The target was the KEOPS complex Pcc1-like subunit from Thermoprotei.

Target sequence: MSYKALITLELDSGEEAKTVYEAILPEARNMPSERTRAFIIRDGKEIRLTVEADTSSSLRAALNSYLSWLSSIVKTVKYVREVETYGRKNTS

Starting nanobody, numbered sequentially along the chain: EVQLVESGGGLVQPGGSLRLSCAASGRTNSDGIFGWFRQAPGQEREFVALIFSTDDLTDYSDSAKGRFTISRDNAKNTVYLQMNSLKPEDTGVYFCAATLYFGFNFDYWGQGTQVTVSS

All structures and binding outcomes here were computed, and none was tested by experiment.

The first candidate, N105W/F106W, changed two CDR3 residues: Asn105, which grazed target Leu25, Ala38 and Phe39, and Phe106, which packed against Phe39. Predicted affinity decreased sharply, and the starting design remained the incumbent. No reliable pose emerged, so neither tryptophan could be singled out.

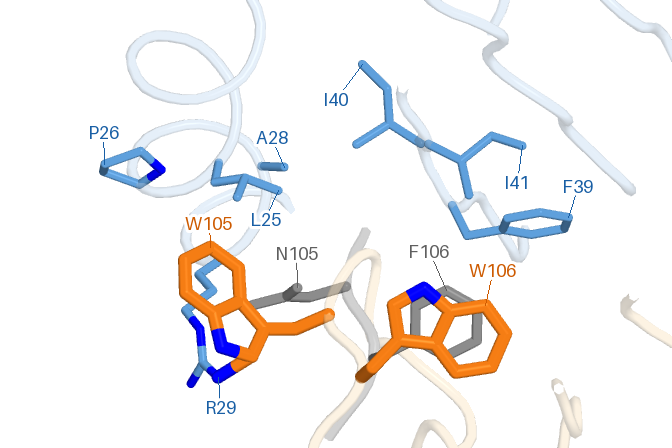
N105W/F106W near target Leu25 and Phe39, with old side chains gray, new ones orange and target residues blue. In every panel, a dashed line is a polar contact in that particular model; the description keeps to bonds found in a majority of the models.

D59G removed a CDR2 aspartate that formed a salt bridge with target Arg48. The candidate ranked worse and could not be placed with confidence. Glycine has no side chain to offer the arginine, so the lost charge pair was the likely cause.

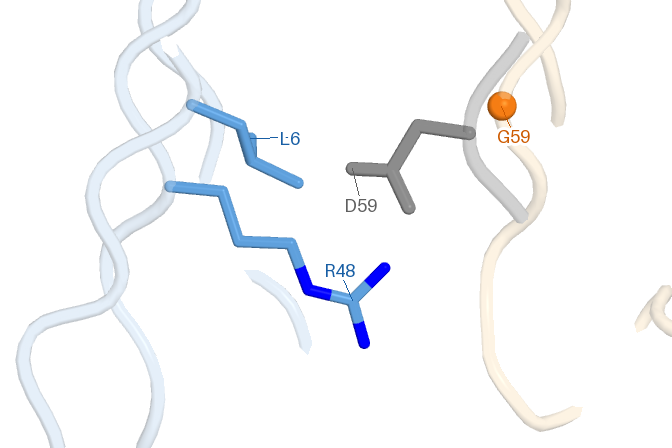
D59G with target Leu6 and Arg48.

F52W/L57R replaced two CDR2 residues facing the target's strands: Phe52 lay against Lys4, Thr50 and Glu52, and Leu57 against Lys4. Predicted affinity increased, making this the incumbent. Trp52 packed on target Thr50, while Arg57 formed a salt bridge with Glu52 despite the nearby positive charge of Lys4. That bridge may have helped, though the substitutions were not separated.

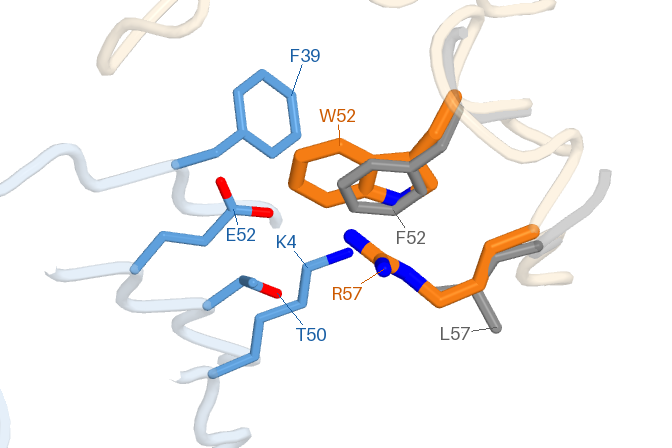
F52W/L57R with target Lys4, Thr50 and Glu52, the old binder overlaid on the new pose.

In G103R/F106P, the outgoing glycine had lightly touched target Ala38 and Phe39, and the phenylalanine had rested on Phe39. This candidate ranked far worse, with no dependable pose. Proline removes the aromatic ring and restricts the backbone, while arginine adds bulk, and either could have disrupted CDR3.

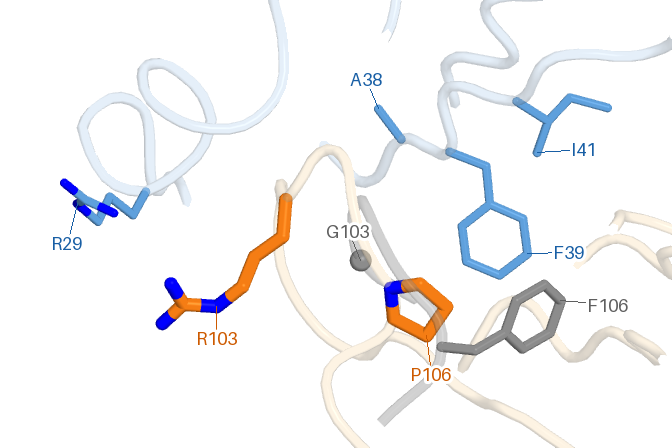
G103R/F106P with target Ala38, Phe39 and Ile41.

D31R reversed the charge of a CDR1 residue salt-bridged to target Arg37. Predicted affinity was lower. Arg31 found a new partner in target Asp54 but sat close to Arg37, and repulsion there probably outweighed the new bridge.

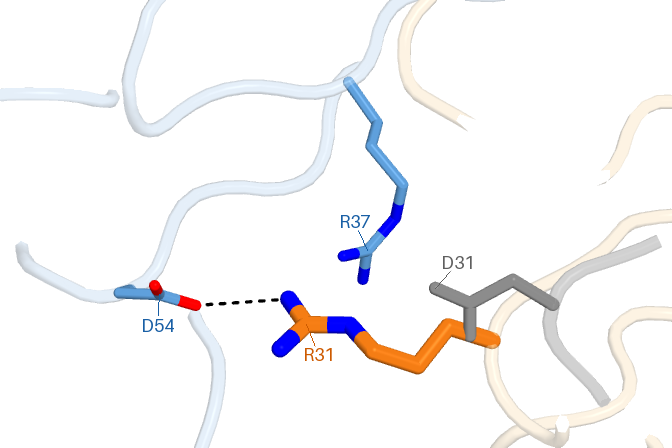
D31R with target Arg37 and Asp54.

F106I exchanged the ring lying on target Phe39 for a branched aliphatic side chain. Predicted affinity decreased steeply, and the pose became uncertain. Since this substitution came alone, it suggested that hydrophobicity was not enough at position 106 and that phenylalanine's flat shape mattered.

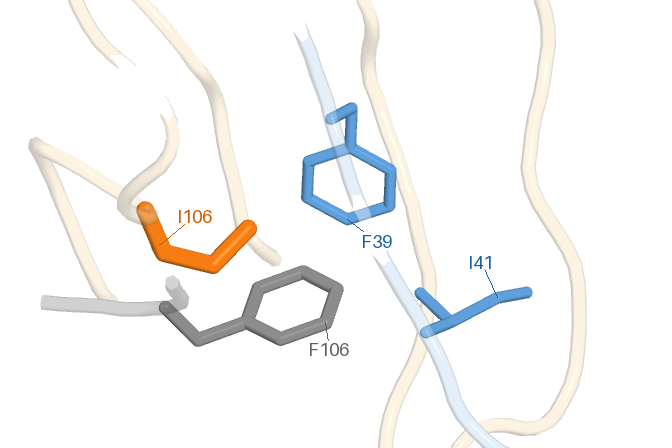
F106I with target Phe39 and Ile41.

W52F/F102R reverted the tryptophan on target Thr50 and replaced a CDR3 phenylalanine that contacted Arg37, Ala38, Phe39 and Glu52. The pair ranked better and became the incumbent. Phe52 kept the Thr50 contact, while Arg102 packed against target Glu34 and hydrogen-bonded to the backbone of Ser33, Glu34 and Thr36. A long hydrogen-bond donor plausibly suited those backbone carbonyls better than a ring did.

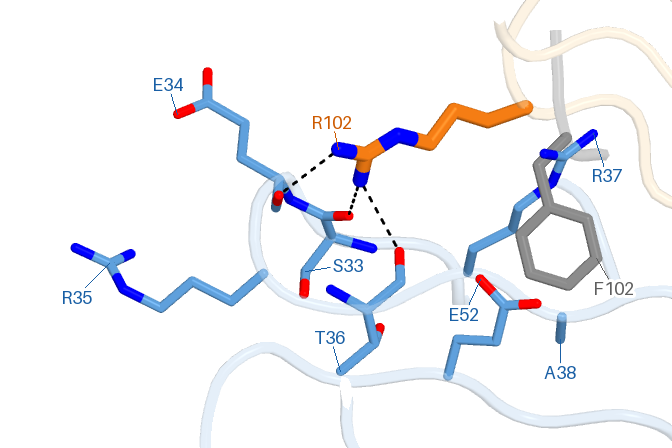
F102R with target Ser33, Glu34, Thr36 and Arg37.

D59E/G103V lengthened the acid paired with target Arg48 and added a branched side chain where glycine skimmed Ala38 and Phe39. Predicted affinity was much lower. Glu59 scarcely reached Arg48, Val103 only brushed target Arg29 and Ala38, and binder Asp31 lost its backbone hydrogen bond to Arg37. Keeping the negative charge had not preserved the salt bridge, although the valine may have shared the blame.

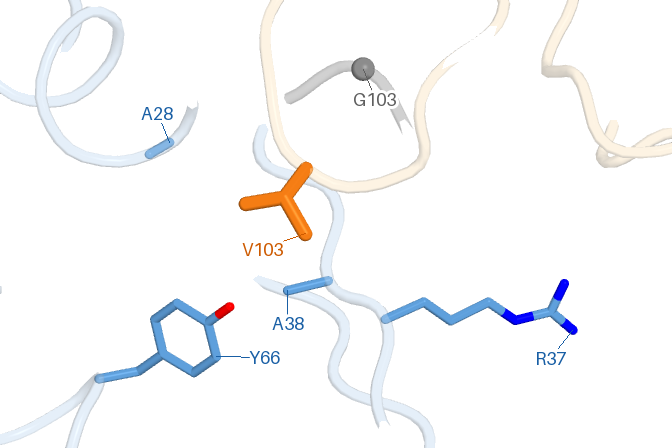
G103V with target Ala28, Arg37 and Ala38, the old binder overlaid on the new pose.

Y101M/G103E altered two residues with only marginal contacts, Tyr101 at target Arg37 and Gly103 at Ala38 and Phe39. It ranked worse. Met101 made no lasting contact and Glu103 gained none, while binder Asp31 and Arg102 each lost a hydrogen bond to the target. The damage seemed indirect, perhaps through a shift in the loop.

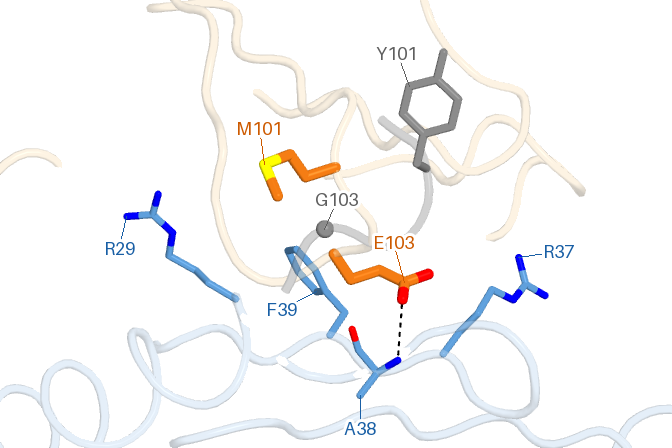
Y101M/G103E with target Arg37, Ala38 and Phe39.

In CDR1, D31S/G32I replaced the aspartate, which had a backbone hydrogen bond with target Arg37, and the glycine that grazed the same residue. Predicted affinity decreased. Ser31 barely met Arg37, Ile32 had no consistent partner, and binder Arg102 lost its bonds to target Glu34 and Thr36. As with D31R, removing the acid may have hurt, but so might losing glycine's flexibility.

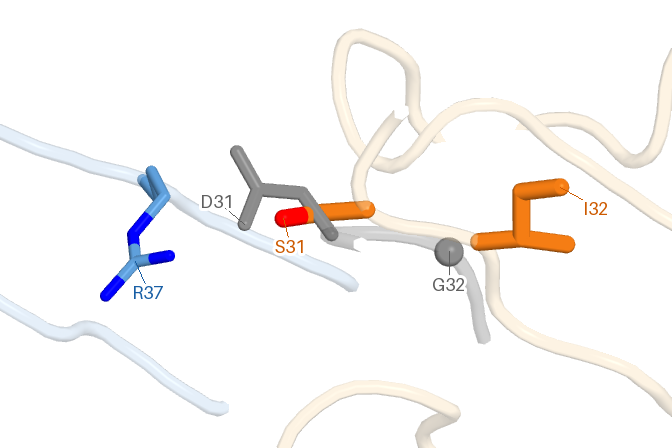
D31S/G32I with target Arg37.

F52W then came alone, at a phenylalanine that packed only on target Thr50. Predicted affinity was higher, and the candidate took over as incumbent. The larger ring spanned target Arg37, Phe39, Thr50 and Glu52, and this wider coverage probably explained the gain. The design now differed from the F52W/L57R candidate only by F102R, which pointed to the arginine as the source of the earlier W52F/F102R improvement.

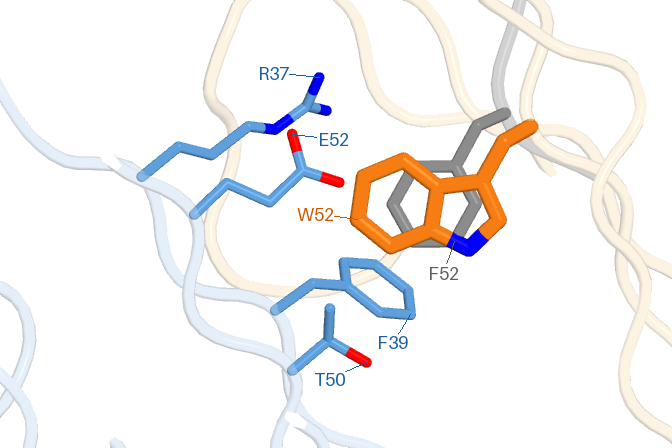
F52W with target Arg37, Phe39, Thr50 and Glu52.

D55Q/F106W neutralized a CDR2 aspartate salt-bridged to target Lys4 and enlarged the ring that sat on Phe39 and Ile41. The result ranked far worse and yielded no trustworthy pose. The lost charge pair may have contributed, but every candidate that replaced Phe106 had suffered heavily, suggesting a close fit there.

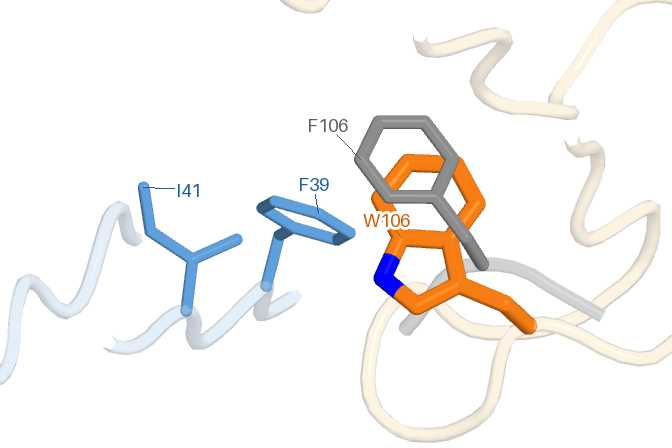
F106W with target Phe39 and Ile41.

R57K/R102L exchanged two binder arginines. Arg57 had packed on target Lys4 and paired with Glu52, while Arg102 had touched Met1 and Arg37 and hydrogen-bonded to the Glu34 backbone. Predicted affinity decreased greatly, and the binding mode was unresolved. Leucine's side chain cannot donate hydrogen bonds and lysine has a shorter reach than arginine, so either change could have been responsible.

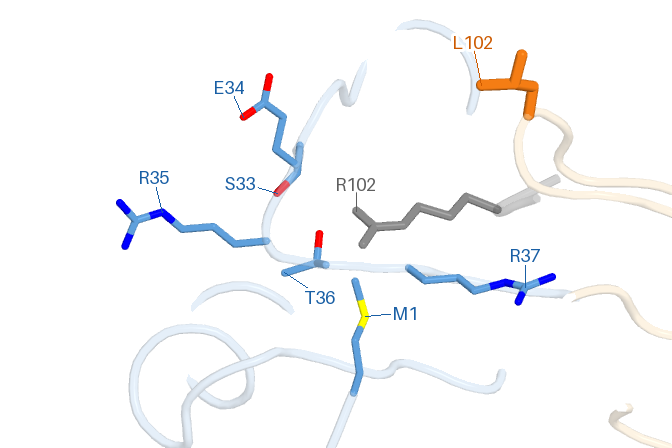
R102L with target Met1, Glu34 and Arg37, the variant overlaid on the earlier design's pose.

Y101G/F104V shrank two CDR3 aromatics. Tyr101 had no stable target contact, whereas Phe104 packed among target Ile24, Leu25, Ala28, Ala38, Ile40, Leu49 and Tyr66 and shared a backbone hydrogen bond with Ile40. Predicted affinity increased, and both substitutions were carried forward. Val104 kept that bond but packed only on Ala28 and Ala38, Gly101 brushed target Arg37, and binder Leu50 gained contacts with Phe39 and Ile41. The reduced packing at 104 did not explain the gain; a less bulky loop may have let the binder settle better.

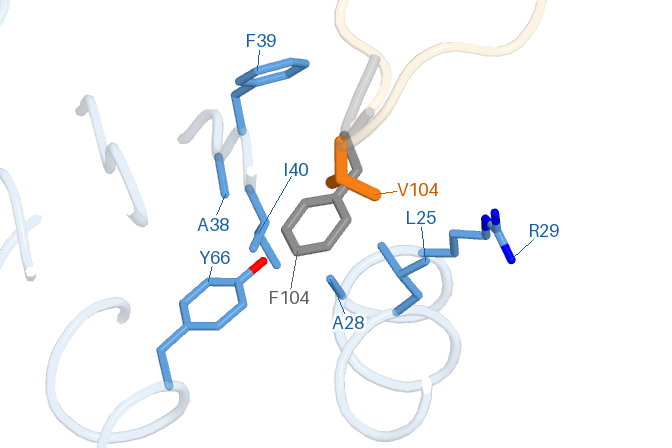
F104V with target Ala28, Ala38, Ile40 and Tyr66.

V104W put a large ring in place of the valine that touched target Ala28 and Ala38 and was backbone-bonded to Ile40. It ranked far worse. Trp104 reached target Leu49 and Tyr66 and hydrogen-bonded to the Ala28 backbone, but the Ile40 bond disappeared. Binder Phe37 and Leu50 also left target Ile41, and Arg57 lost its bridge to Glu52. A site that had accepted phenylalanine and valine apparently could not take tryptophan without displacing the binder.

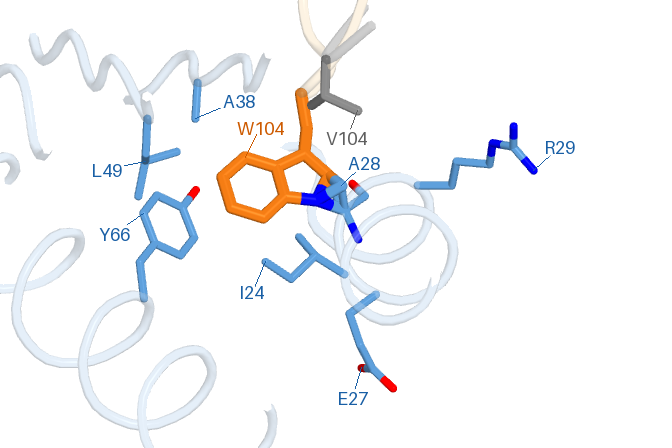
V104W with target Ala28, Ala38, Leu49 and Tyr66.

G103A added a methyl group where glycine lightly contacted target Ala38 and Phe39. Predicted affinity was essentially unchanged, and the incumbent kept its glycine. Alanine made the same faint contacts, though binder Leu50 slipped off target Ile41. A small side chain seemed tolerable, whereas larger ones had appeared only in pairs that ranked worse.

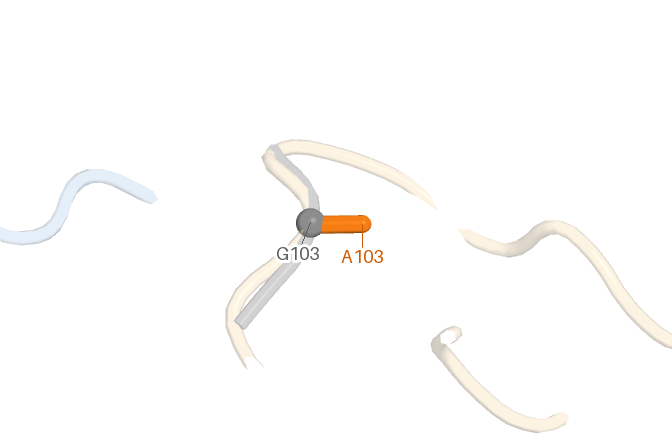
G103A, with no target residue near enough to be drawn.

R57W/N105W replaced the arginine that lay on target Lys4 and paired with Glu52, along with the asparagine that packed on Leu25 and hydrogen-bonded to Arg29. Predicted affinity was far lower. Trp57 packed against target Lys4, Leu6 and Thr50, and Trp105 stayed on Leu25, but both polar interactions were gone. The added nonpolar surface probably could not compensate, although the two losses were not separable.

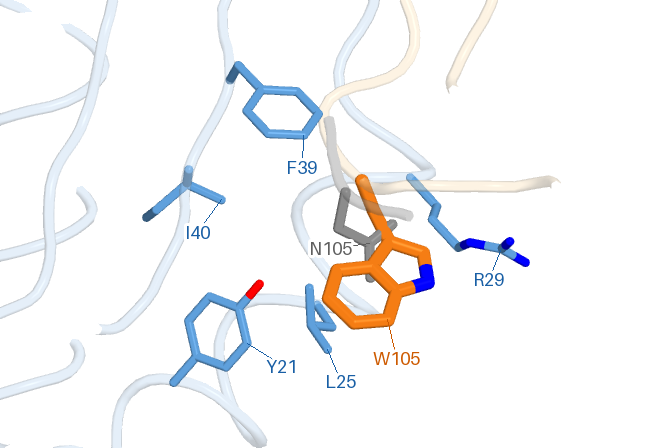
N105W with target Tyr21, Leu25 and Arg29.

The best design overall was the Y101G/F104V incumbent, which carried F52W/L57R/Y101G/F102R/F104V relative to the start. It ranked far better than the starting nanobody and had a confidently predicted interface.

Final sequence: EVQLVESGGGLVQPGGSLRLSCAASGRTNSDGIFGWFRQAPGQEREFVALIWSTDDRTDYSDSAKGRFTISRDNAKNTVYLQMNSLKPEDTGVYFCAATLGRGVNFDYWGQGTQVTVSS

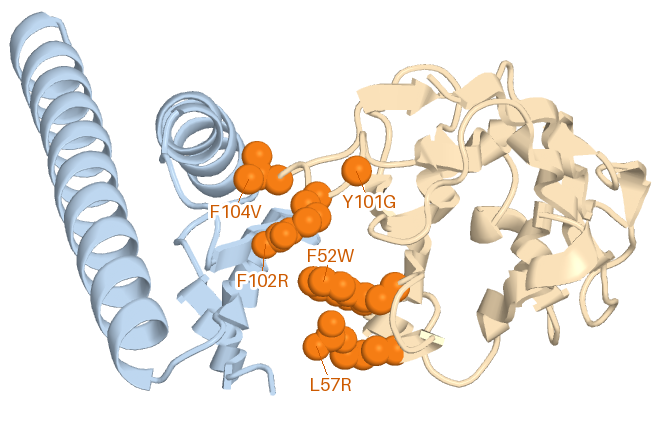
The final complex, with the target pale blue, the binder pale orange and side chains that differ from the start as orange spheres.

The predictions favored a hydrophobic center over target Phe39 and Ile41, covered by binder Phe106 and Leu50 with support from Ile33, Thr99 and framework Phe37 and Phe47. They preferred tryptophan at binder position 52, spanning the neighboring strands. In CDR3, they favored arginine at 102 beside target Arg37, glycine or alanine at 103, and Val104, introduced together with Gly101, keeping its backbone bond to target Ile40.

Around that center, the best-ranked model matched the target's charges: binder Asp59 and Asp62 with Arg48, Asp55 with Lys4, Arg57 with Glu52, and Glu44 with Lys18 and Arg42. It also kept binder Asp31 at target Arg37 and Asn105 at Arg29. Of these polar residues, only Asp31 and Asp59 were replaced on their own, so the case for the others was less direct. The predictions argued against replacing Phe106, removing the acid at 59, putting a positive charge at 31 or forcing tryptophan into 104, and, less cleanly, against bulk at 103 and 105.